The target is bile acid 7-dehydroxylase 1/3 from Pseudomonadota, possibly a single domain of it.

Target sequence: MNFQIEGRVAVVTGGSSGIGFETLRLLLAEGARVAFCGRNQDKLDAALAQLREAFPQAEIVAARCDVLDAAQVAQFAAEVTQRFGGVDMLINNAGQGFVADFEQTPREALAA

Starting minibinder: RPVLTIRFATEVDDLDLSAFVVELRAPDYRPPTRRLVEFVVRVLSRVGGPDFRAEVEDLRREGGVIRVRVVLRRR

A model of the two together, with the target as the first chain:
């Protein structure tokens, strides 16, 4: 048994560019279902379009979310849970706070 | 239930172009650690592009937490 990400639900913060975007591409290539967020709607739309072009059958949720805004993070987490039934993987690329809302992360999940 | 968490943090801008500390939390995750690390290296290799290679400089496992230090070095 290896990574076993096929069919699993992954959330990526900061998924519109850089590490987050490349993470999404690799997750989708392995058959994961993904949700991602970012602050800029135009970048989200462009990233989503690129991902759908490369992976036309993939299940993808994209939402605008300022990860420094706890209410927006909670709303995004609820949308992912409603759409996919839960979260198996969390890739935190956009900063602090986000992890706590998804899994009651230890106090050191951070601020960084 | 147990969730795999991956956190990317830029650690140092020494003489290397970039260094990343990647923290993976998988408290009840049974797949080989090397597969998780391979995934991280592939992501960072794509970020670095063809002029760079991603190299693991340190790998530690403490309980359910895997800490990987990866550097991008110019080819």
């Amino acid at each position: 048994m290896n990574f076993q990400i096929e069919g699993r639900v992954a959330v990526v913060t900061g998924g519109s560019s850089g590490i987050g975007f490349e993470t999404l591409r690799l997750l989708l290539a392995e058959g994961a279902r993904v949700a991602f967020c970012g602050r800029n709607q135009d970048k989200l739309d462009a990233a989503l379009a690129q991902l759908r072009e490369a992976f036309p059958q993939a299940e993808i949720v994209a939402a605008r979310c300022d990860v420094l805004d706890a209410a927006q993070v909670a709303q995004f987490a609820a949308e992912v849970t409603q759409r996919f039934g839960g979260v198996d993987m969390l890739i935190n690329n956009a900063g602090q706070g986000f992890v706590a809302d998804f899994e009651q992360t230890p106090r050191e999940a951070l601020a960084a | 239930r147990p969730v795999l968490t991956i956190r990317f943090a830029t650690e140092v801008d020494d003489l290397d172009l970039s260094a990343f500390v990647v923290e993976l939390r998988a408290p009840d995750y049974r797949p080989p650690t090397r597969r998780l690390v391979e995934f991280v290296v592939r992501v960072l290799s794509r970020v670095g592009g063809p002029d760079f290679r991603a190299e693991v400089e340190d790998l530690r496992r403490e309980g359910g937490v895997i800490r990987v230090r990866v550097v991008l070095r110019r080819r």

Every structure and binding outcome here is a computed prediction rather than a measurement.

Do Phe8→Leu, Leu36→Phe and Arg42→Asn strengthen predicted binding over the parent sequence, the best design so far? On the binder's first strand, Phe8 rests against target Ile19 and Ile91. In its helix, Leu36 meets target Phe3, while Arg42 touches target Leu26 and forms a salt bridge with Glu30.

Result: No, predicted binding weakens, and the edits are dropped. No reliable bound structure emerges to show which is responsible.

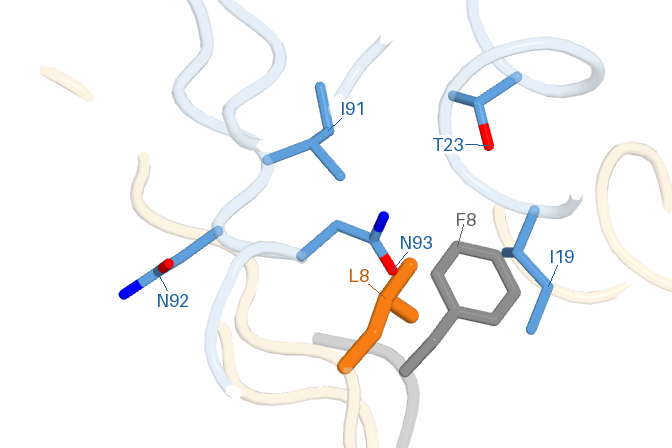
Phe8→Leu, with the old side chain gray, the new one orange, and target residues including Ile19 and Ile91 blue. Here and below, any dashes link polar atoms that lie close in one sampled model; only those that persist from model to model count as bonds in the text.

What happens with Arg35→Tyr and Val43→His? These binder helix positions contact target Phe3 and Thr23, respectively.

Result: Predicted binding falls sharply, so the parent sequence stays. The variant has no dependable placement; one possibility is that a polar ring fits poorly in valine's small space.

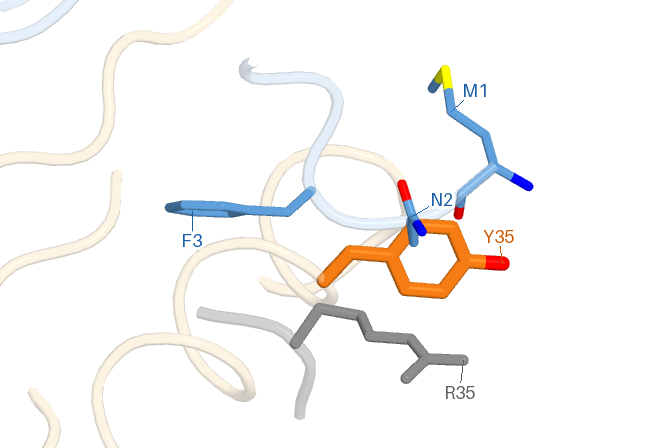
Arg35→Tyr overlaid on the parent's pose, beside target Met1, Asn2 and Phe3.

Are Pro31→Leu and Val47→Ile bad news? The binder's loop residue Pro31 grazes target Phe3, and its helix residue Val47 sits against target Ile19 and Glu22.

Result: No, the prediction is about neutral, and neither edit is kept. Leu31 reaches target Gln4 and Ile47 adds target Gly18, but losses elsewhere, at target Phe3 and Leu90, may cancel those gains.

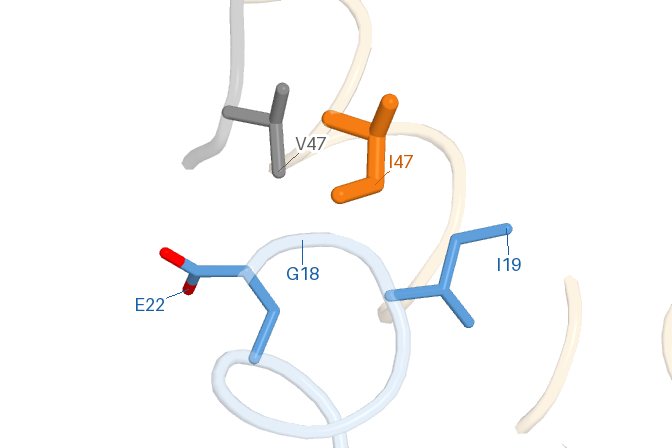
Val47→Ile beside target Gly18, Ile19 and Glu22.

Do Tyr29→His, Arg30→Leu and Arg42→Trp tighten binding? In the binder's loop, Tyr29 hydrogen-bonds to the backbone of target Phe3, and Arg30 has no regular partner. Binder Arg42 meets target Leu26 and Glu30.

Result: No, modelled binding weakens, and the parent sequence stands. Losing the hydrogen bond or salt bridge could matter, but the complex is too uncertain to tell.

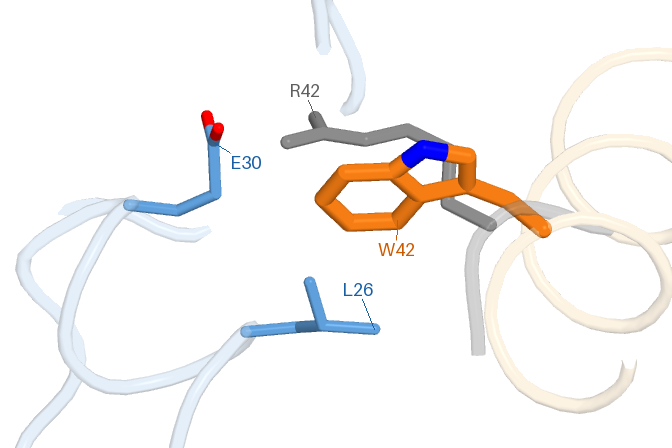
Arg42→Trp beside target Leu26 and Glu30.

How does binding respond to Tyr29→Val and Phe39→His? Binder Tyr29 supplies that same hydrogen bond, while Phe39 extends from the helix among target Phe3, Thr23, Leu26 and Leu27.

Result: Predicted binding decreases, and both edits are discarded. No clear arrangement emerges, though histidine is plausibly too polar for this greasy patch.

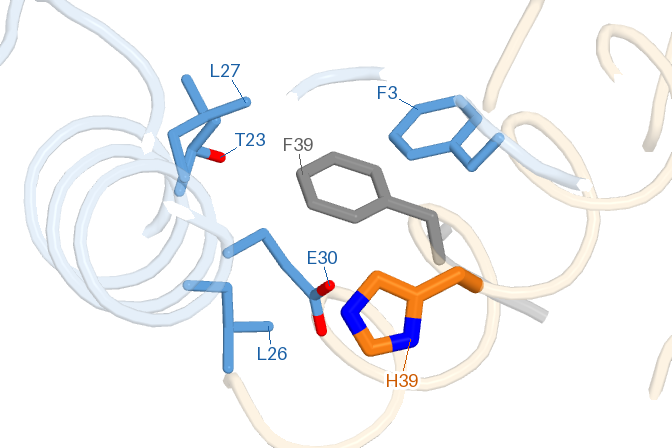
Phe39→His overlaid on the parent's pose, with target Phe3, Thr23, Leu26 and Leu27.

Do Leu4→Pro and Ile6→Val hurt? Both belong to the binder's first strand. Leu4 makes backbone hydrogen bonds with target Asp88 and Leu90, and Ile6 with target Leu90 and Asn92. Their side chains meet target Met89 and Ile91, respectively.

Result: Yes, predicted binding suffers, so neither stays. The binder shifts, Pro4 loses steady contact, and Val6 only leans on target Leu90. Proline lacks a backbone NH, which probably disrupts strand pairing, although valine may contribute.

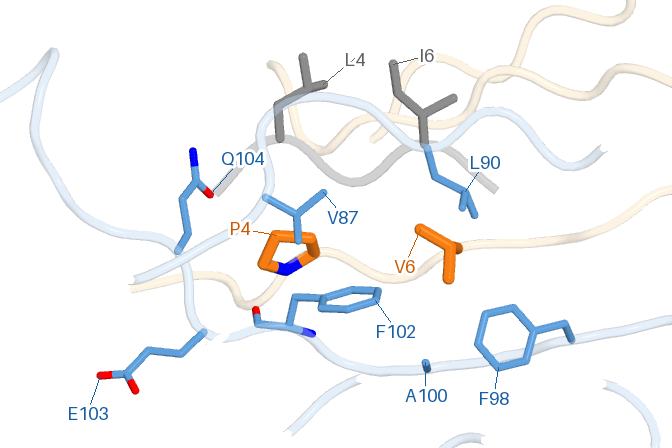
Leu4→Pro and Ile6→Val near target Val87, Leu90 and Glu103, with the old binder overlaid on the new pose.

Does Arg35→Ala alone give stronger binding? This arginine in the binder's helix lies against target Phe3.

Result: Yes, stronger binding is predicted, and this becomes the parent sequence. Ala35 only brushes target Met1, Asn2 and Phe3. A small, helix-friendly residue may leave the target's N-terminus more room to settle.

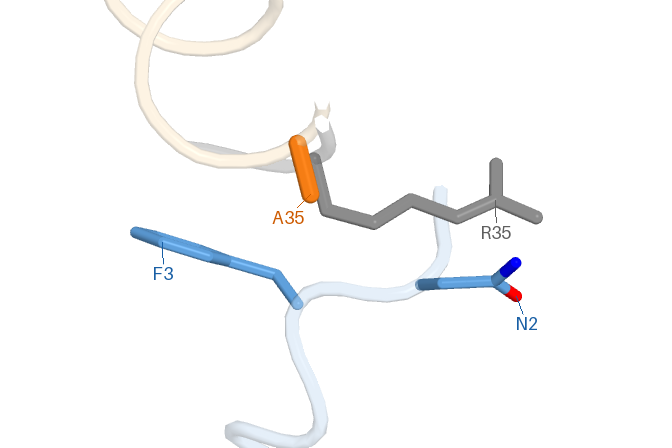
Arg35→Ala beside target Asn2 and Phe3.

What follows from Leu4→Tyr, Ile6→Asn and Phe8→Arg? These binder residues pair with the target's backbone, and their side chains cover target Met89, Ile91 and Ile19.

Result: Computed binding drops steeply, and the variant is set aside. It has no trustworthy pose, but burying polar and charged groups against hydrophobic residues is a likely cost.

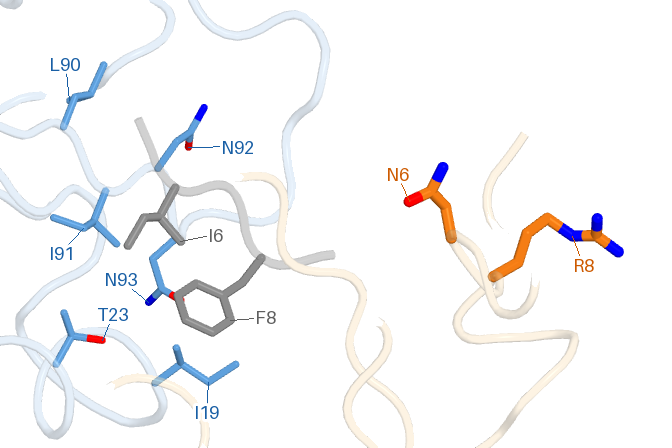
Ile6→Asn and Phe8→Arg overlaid on the parent's pose, near target Ile19, Ile91 and Asn92.

Do Ile6→Asn, Leu36→Tyr and Arg46→Gln spell trouble? Binder Ile6 pairs with the target strand and contacts its Ile91, and Leu36 meets target Phe3. The binder helix's Arg46 touches target Leu26 and forms a salt bridge with Glu22, near the target's similarly charged Arg25.

Result: Yes, predicted binding suffers badly, leaving the parent sequence in place. No reliable complex forms in the model. Asn6 again accompanies a large loss, which casts suspicion on it without isolating it.

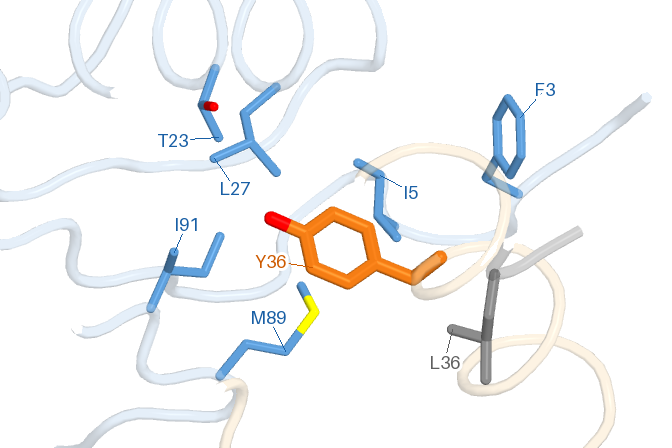
Leu36→Tyr among target Phe3, Ile5, Leu27, Met89 and Ile91.

Do Leu24→Ile and Val47→Ala improve binding? Leu24, on the binder's second strand, has no lasting target contact; Val47 touches target Ile19 and Glu22.

Result: Yes, modelled binding strengthens, and both carry forward. Ala47 retains target Ile19, which binder Val43 now reaches too. The smaller residue may let the helix sit closer, though Ile24, still off the interface, could help the fold.

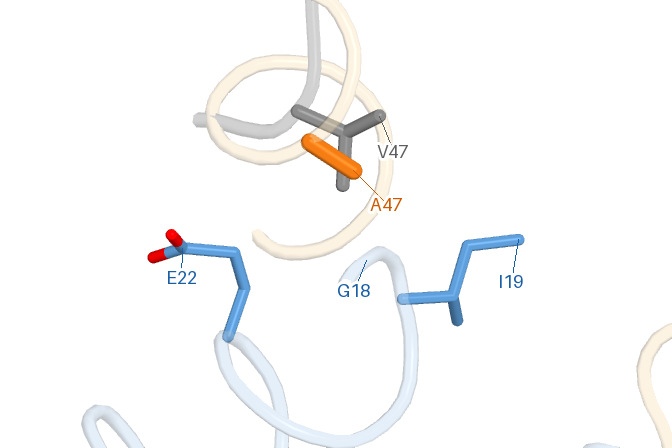
Val47→Ala beside target Gly18, Ile19 and Glu22.

What do Arg7→Asn and Pro32→Ser do? On the binder's first strand, Arg7 skims target Asn92, while its loop residue Pro32 has no steady partner.

Result: Predicted binding increases, and both join the parent sequence. Asn7 hydrogen-bonds to target Asn92, a plausible benefit of pairing short amides, while Ser32 stays out of contact. The binder's N-terminus also trades contacts, with Arg1 gaining a salt bridge to target Asp88, so the credit is uncertain.

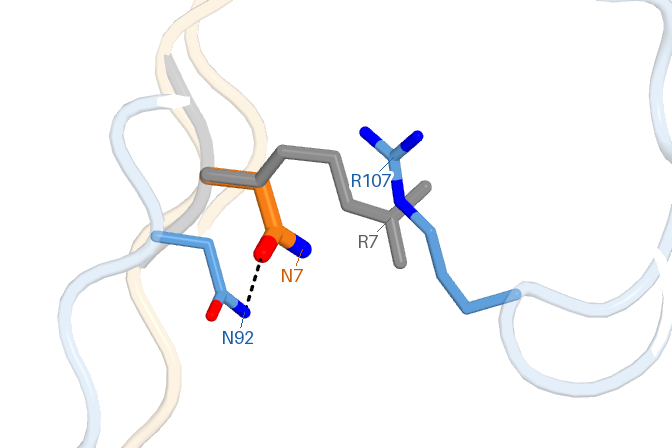
Arg7→Asn near target Asn92 and Arg107, with the old binder overlaid on the new pose.

Is Arg1→Pro bad news? Binder Arg1 holds that salt bridge with target Asp88.

Result: No, predicted binding is roughly unchanged, and Arg1 stays. Pro1 grazes target Val87 and Arg107, and binder Val3 gains a backbone hydrogen bond with target Asp88. The salt bridge seems replaceable.

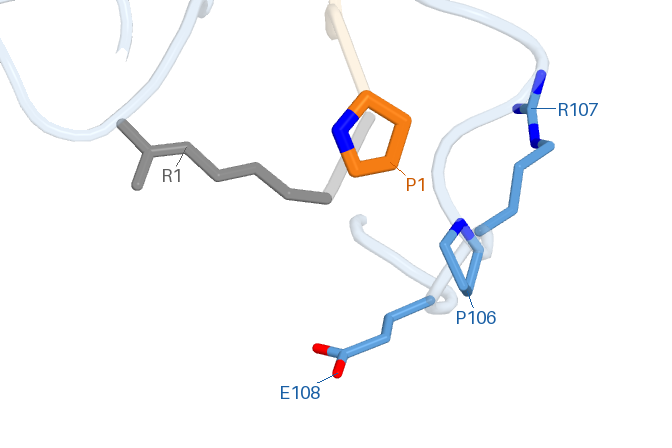
Arg1→Pro near target Pro106, Arg107 and Glu108, with the old binder overlaid on the new pose.

Does Asp13→Glu strengthen binding? This residue on the binder's first strand makes no consistent target contact.

Result: No, computed binding about matches the parent sequence, which is retained. Glu13 keeps the charge and also misses the target, probably explaining the indifference.

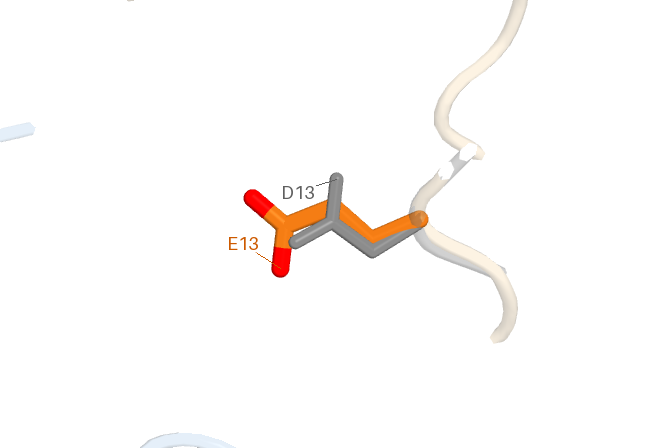
Asp13→Glu, with no target residue near enough to draw.

Where does binding go with Pro2→Gly, Thr5→Arg and Thr33→Ile? Near the binder's N-terminus, Pro2 brushes target Asp88. Its strand residue Thr5 skims target Leu90 and Asn92, and its helix residue Thr33 has no stable partner.

Result: Predicted binding decreases, and none is kept. Arg5 now rests on target Leu90 while the other sites change little, so the contacts do not explain the loss.

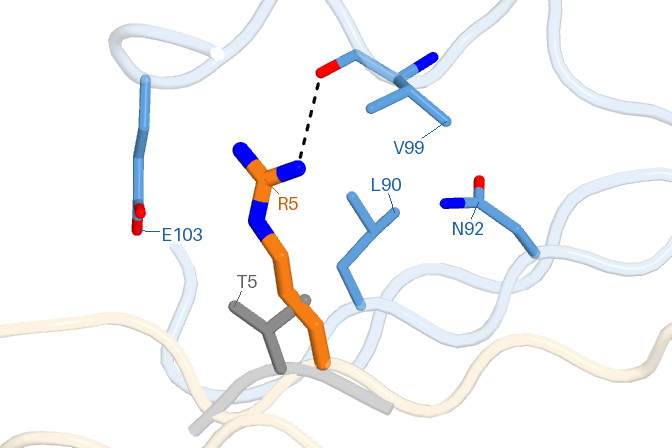
Thr5→Arg beside target Leu90, Asn92, Val99 and Glu103.

Do Leu36→Met and Phe39→Ile do harm? Both binder helix residues contact target Phe3, and Phe39 also meets target Met1, Thr23 and Leu27.

Result: Yes, modelled binding suffers heavily, and the parent sequence remains. The binder shifts: Met36 meets target Ile5, Leu27, Met89 and Ile91, and Ile39 meets target Ile5 and Leu26. Neither holds target Phe3, suggesting that shape matters here as well as hydrophobicity.

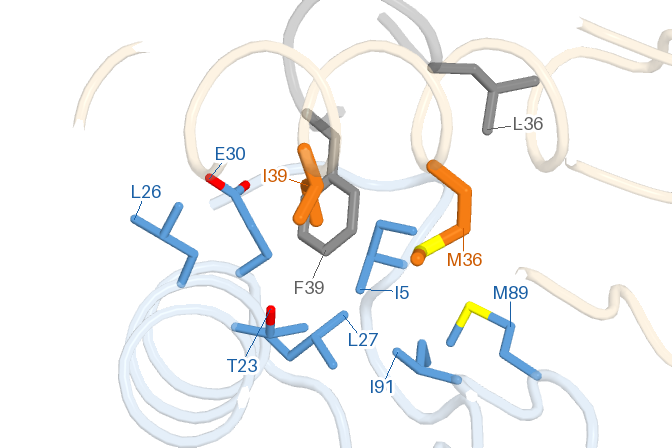
Leu36→Met and Phe39→Ile among target Ile5, Leu26, Leu27, Met89 and Ile91.

Do Ala9→Thr, Tyr29→Glu and Thr33→Ile bring stronger binding? The binder's strand residue Ala9 and helix residue Thr33 lack steady contacts, and its Tyr29 now only grazes target Arg8 and Met89.

Result: Yes, predicted binding strengthens, and all are kept. None of the new residues holds the target directly. However, binder Arg30 gains a backbone hydrogen bond to target Arg8, and binder Pro31 and Ala35 settle against target Ile5 and Phe3, respectively, while binder Arg1 loses its salt bridge. The loop may sit better, but no single edit can be credited.

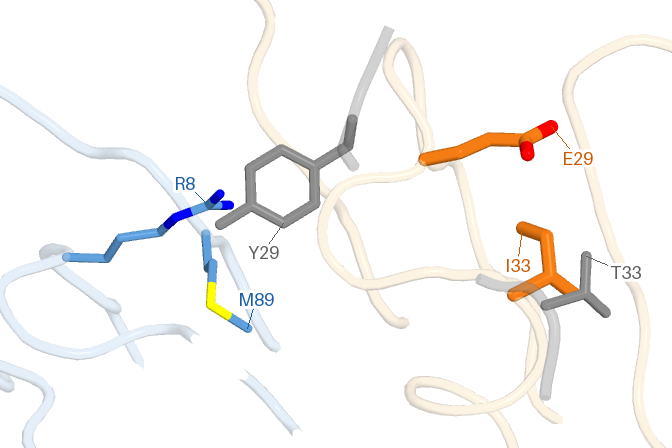
Tyr29→Glu and Thr33→Ile with target Arg8 and Met89.

That variant is the best overall, with a confidently modelled interface and far stronger predicted binding than the start. It carries Arg7→Asn, Ala9→Thr, Leu24→Ile, Tyr29→Glu, Pro32→Ser, Thr33→Ile, Arg35→Ala and Val47→Ala.

Final sequence: RPVLTINFTTEVDDLDLSAFVVEIRAPDERPSIRALVEFVVRVLSRAGGPDFRAEVEDLRREGGVIRVRVVLRRR

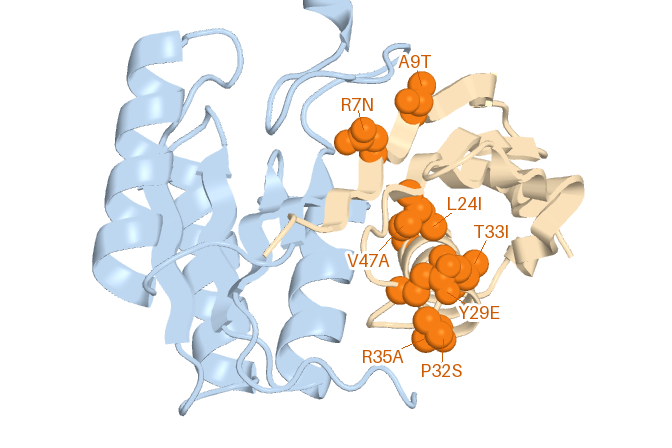
The final complex, with the target pale blue, the binder pale orange, and side chains that differ from the start as orange spheres.

The predictions favor a binder that grips this target with both a strand and a helix. On the strand, hydrophobic Leu4, Ile6 and Phe8 pair with the target backbone between Asp88 and Asn92 and cover target Met89, Ile91 and Ile19, while binder Asn7 adds a hydrogen bond. On the helix, Leu36 and aromatic Phe39 hold target Phe3, Val43 and Leu44 cover target Ile19, and positively charged Arg46 pairs with target Glu22. Alanine suits binder position 35 and, less certainly, 47.

The predictions argue against proline in the pairing strand, polar or charged replacements at binder positions 6, 8, 39 and 43, and reshaping the binder's Leu36 and Phe39 pair. Those warnings all come from combined edits, so they are firmer as a pattern than for any one substitution.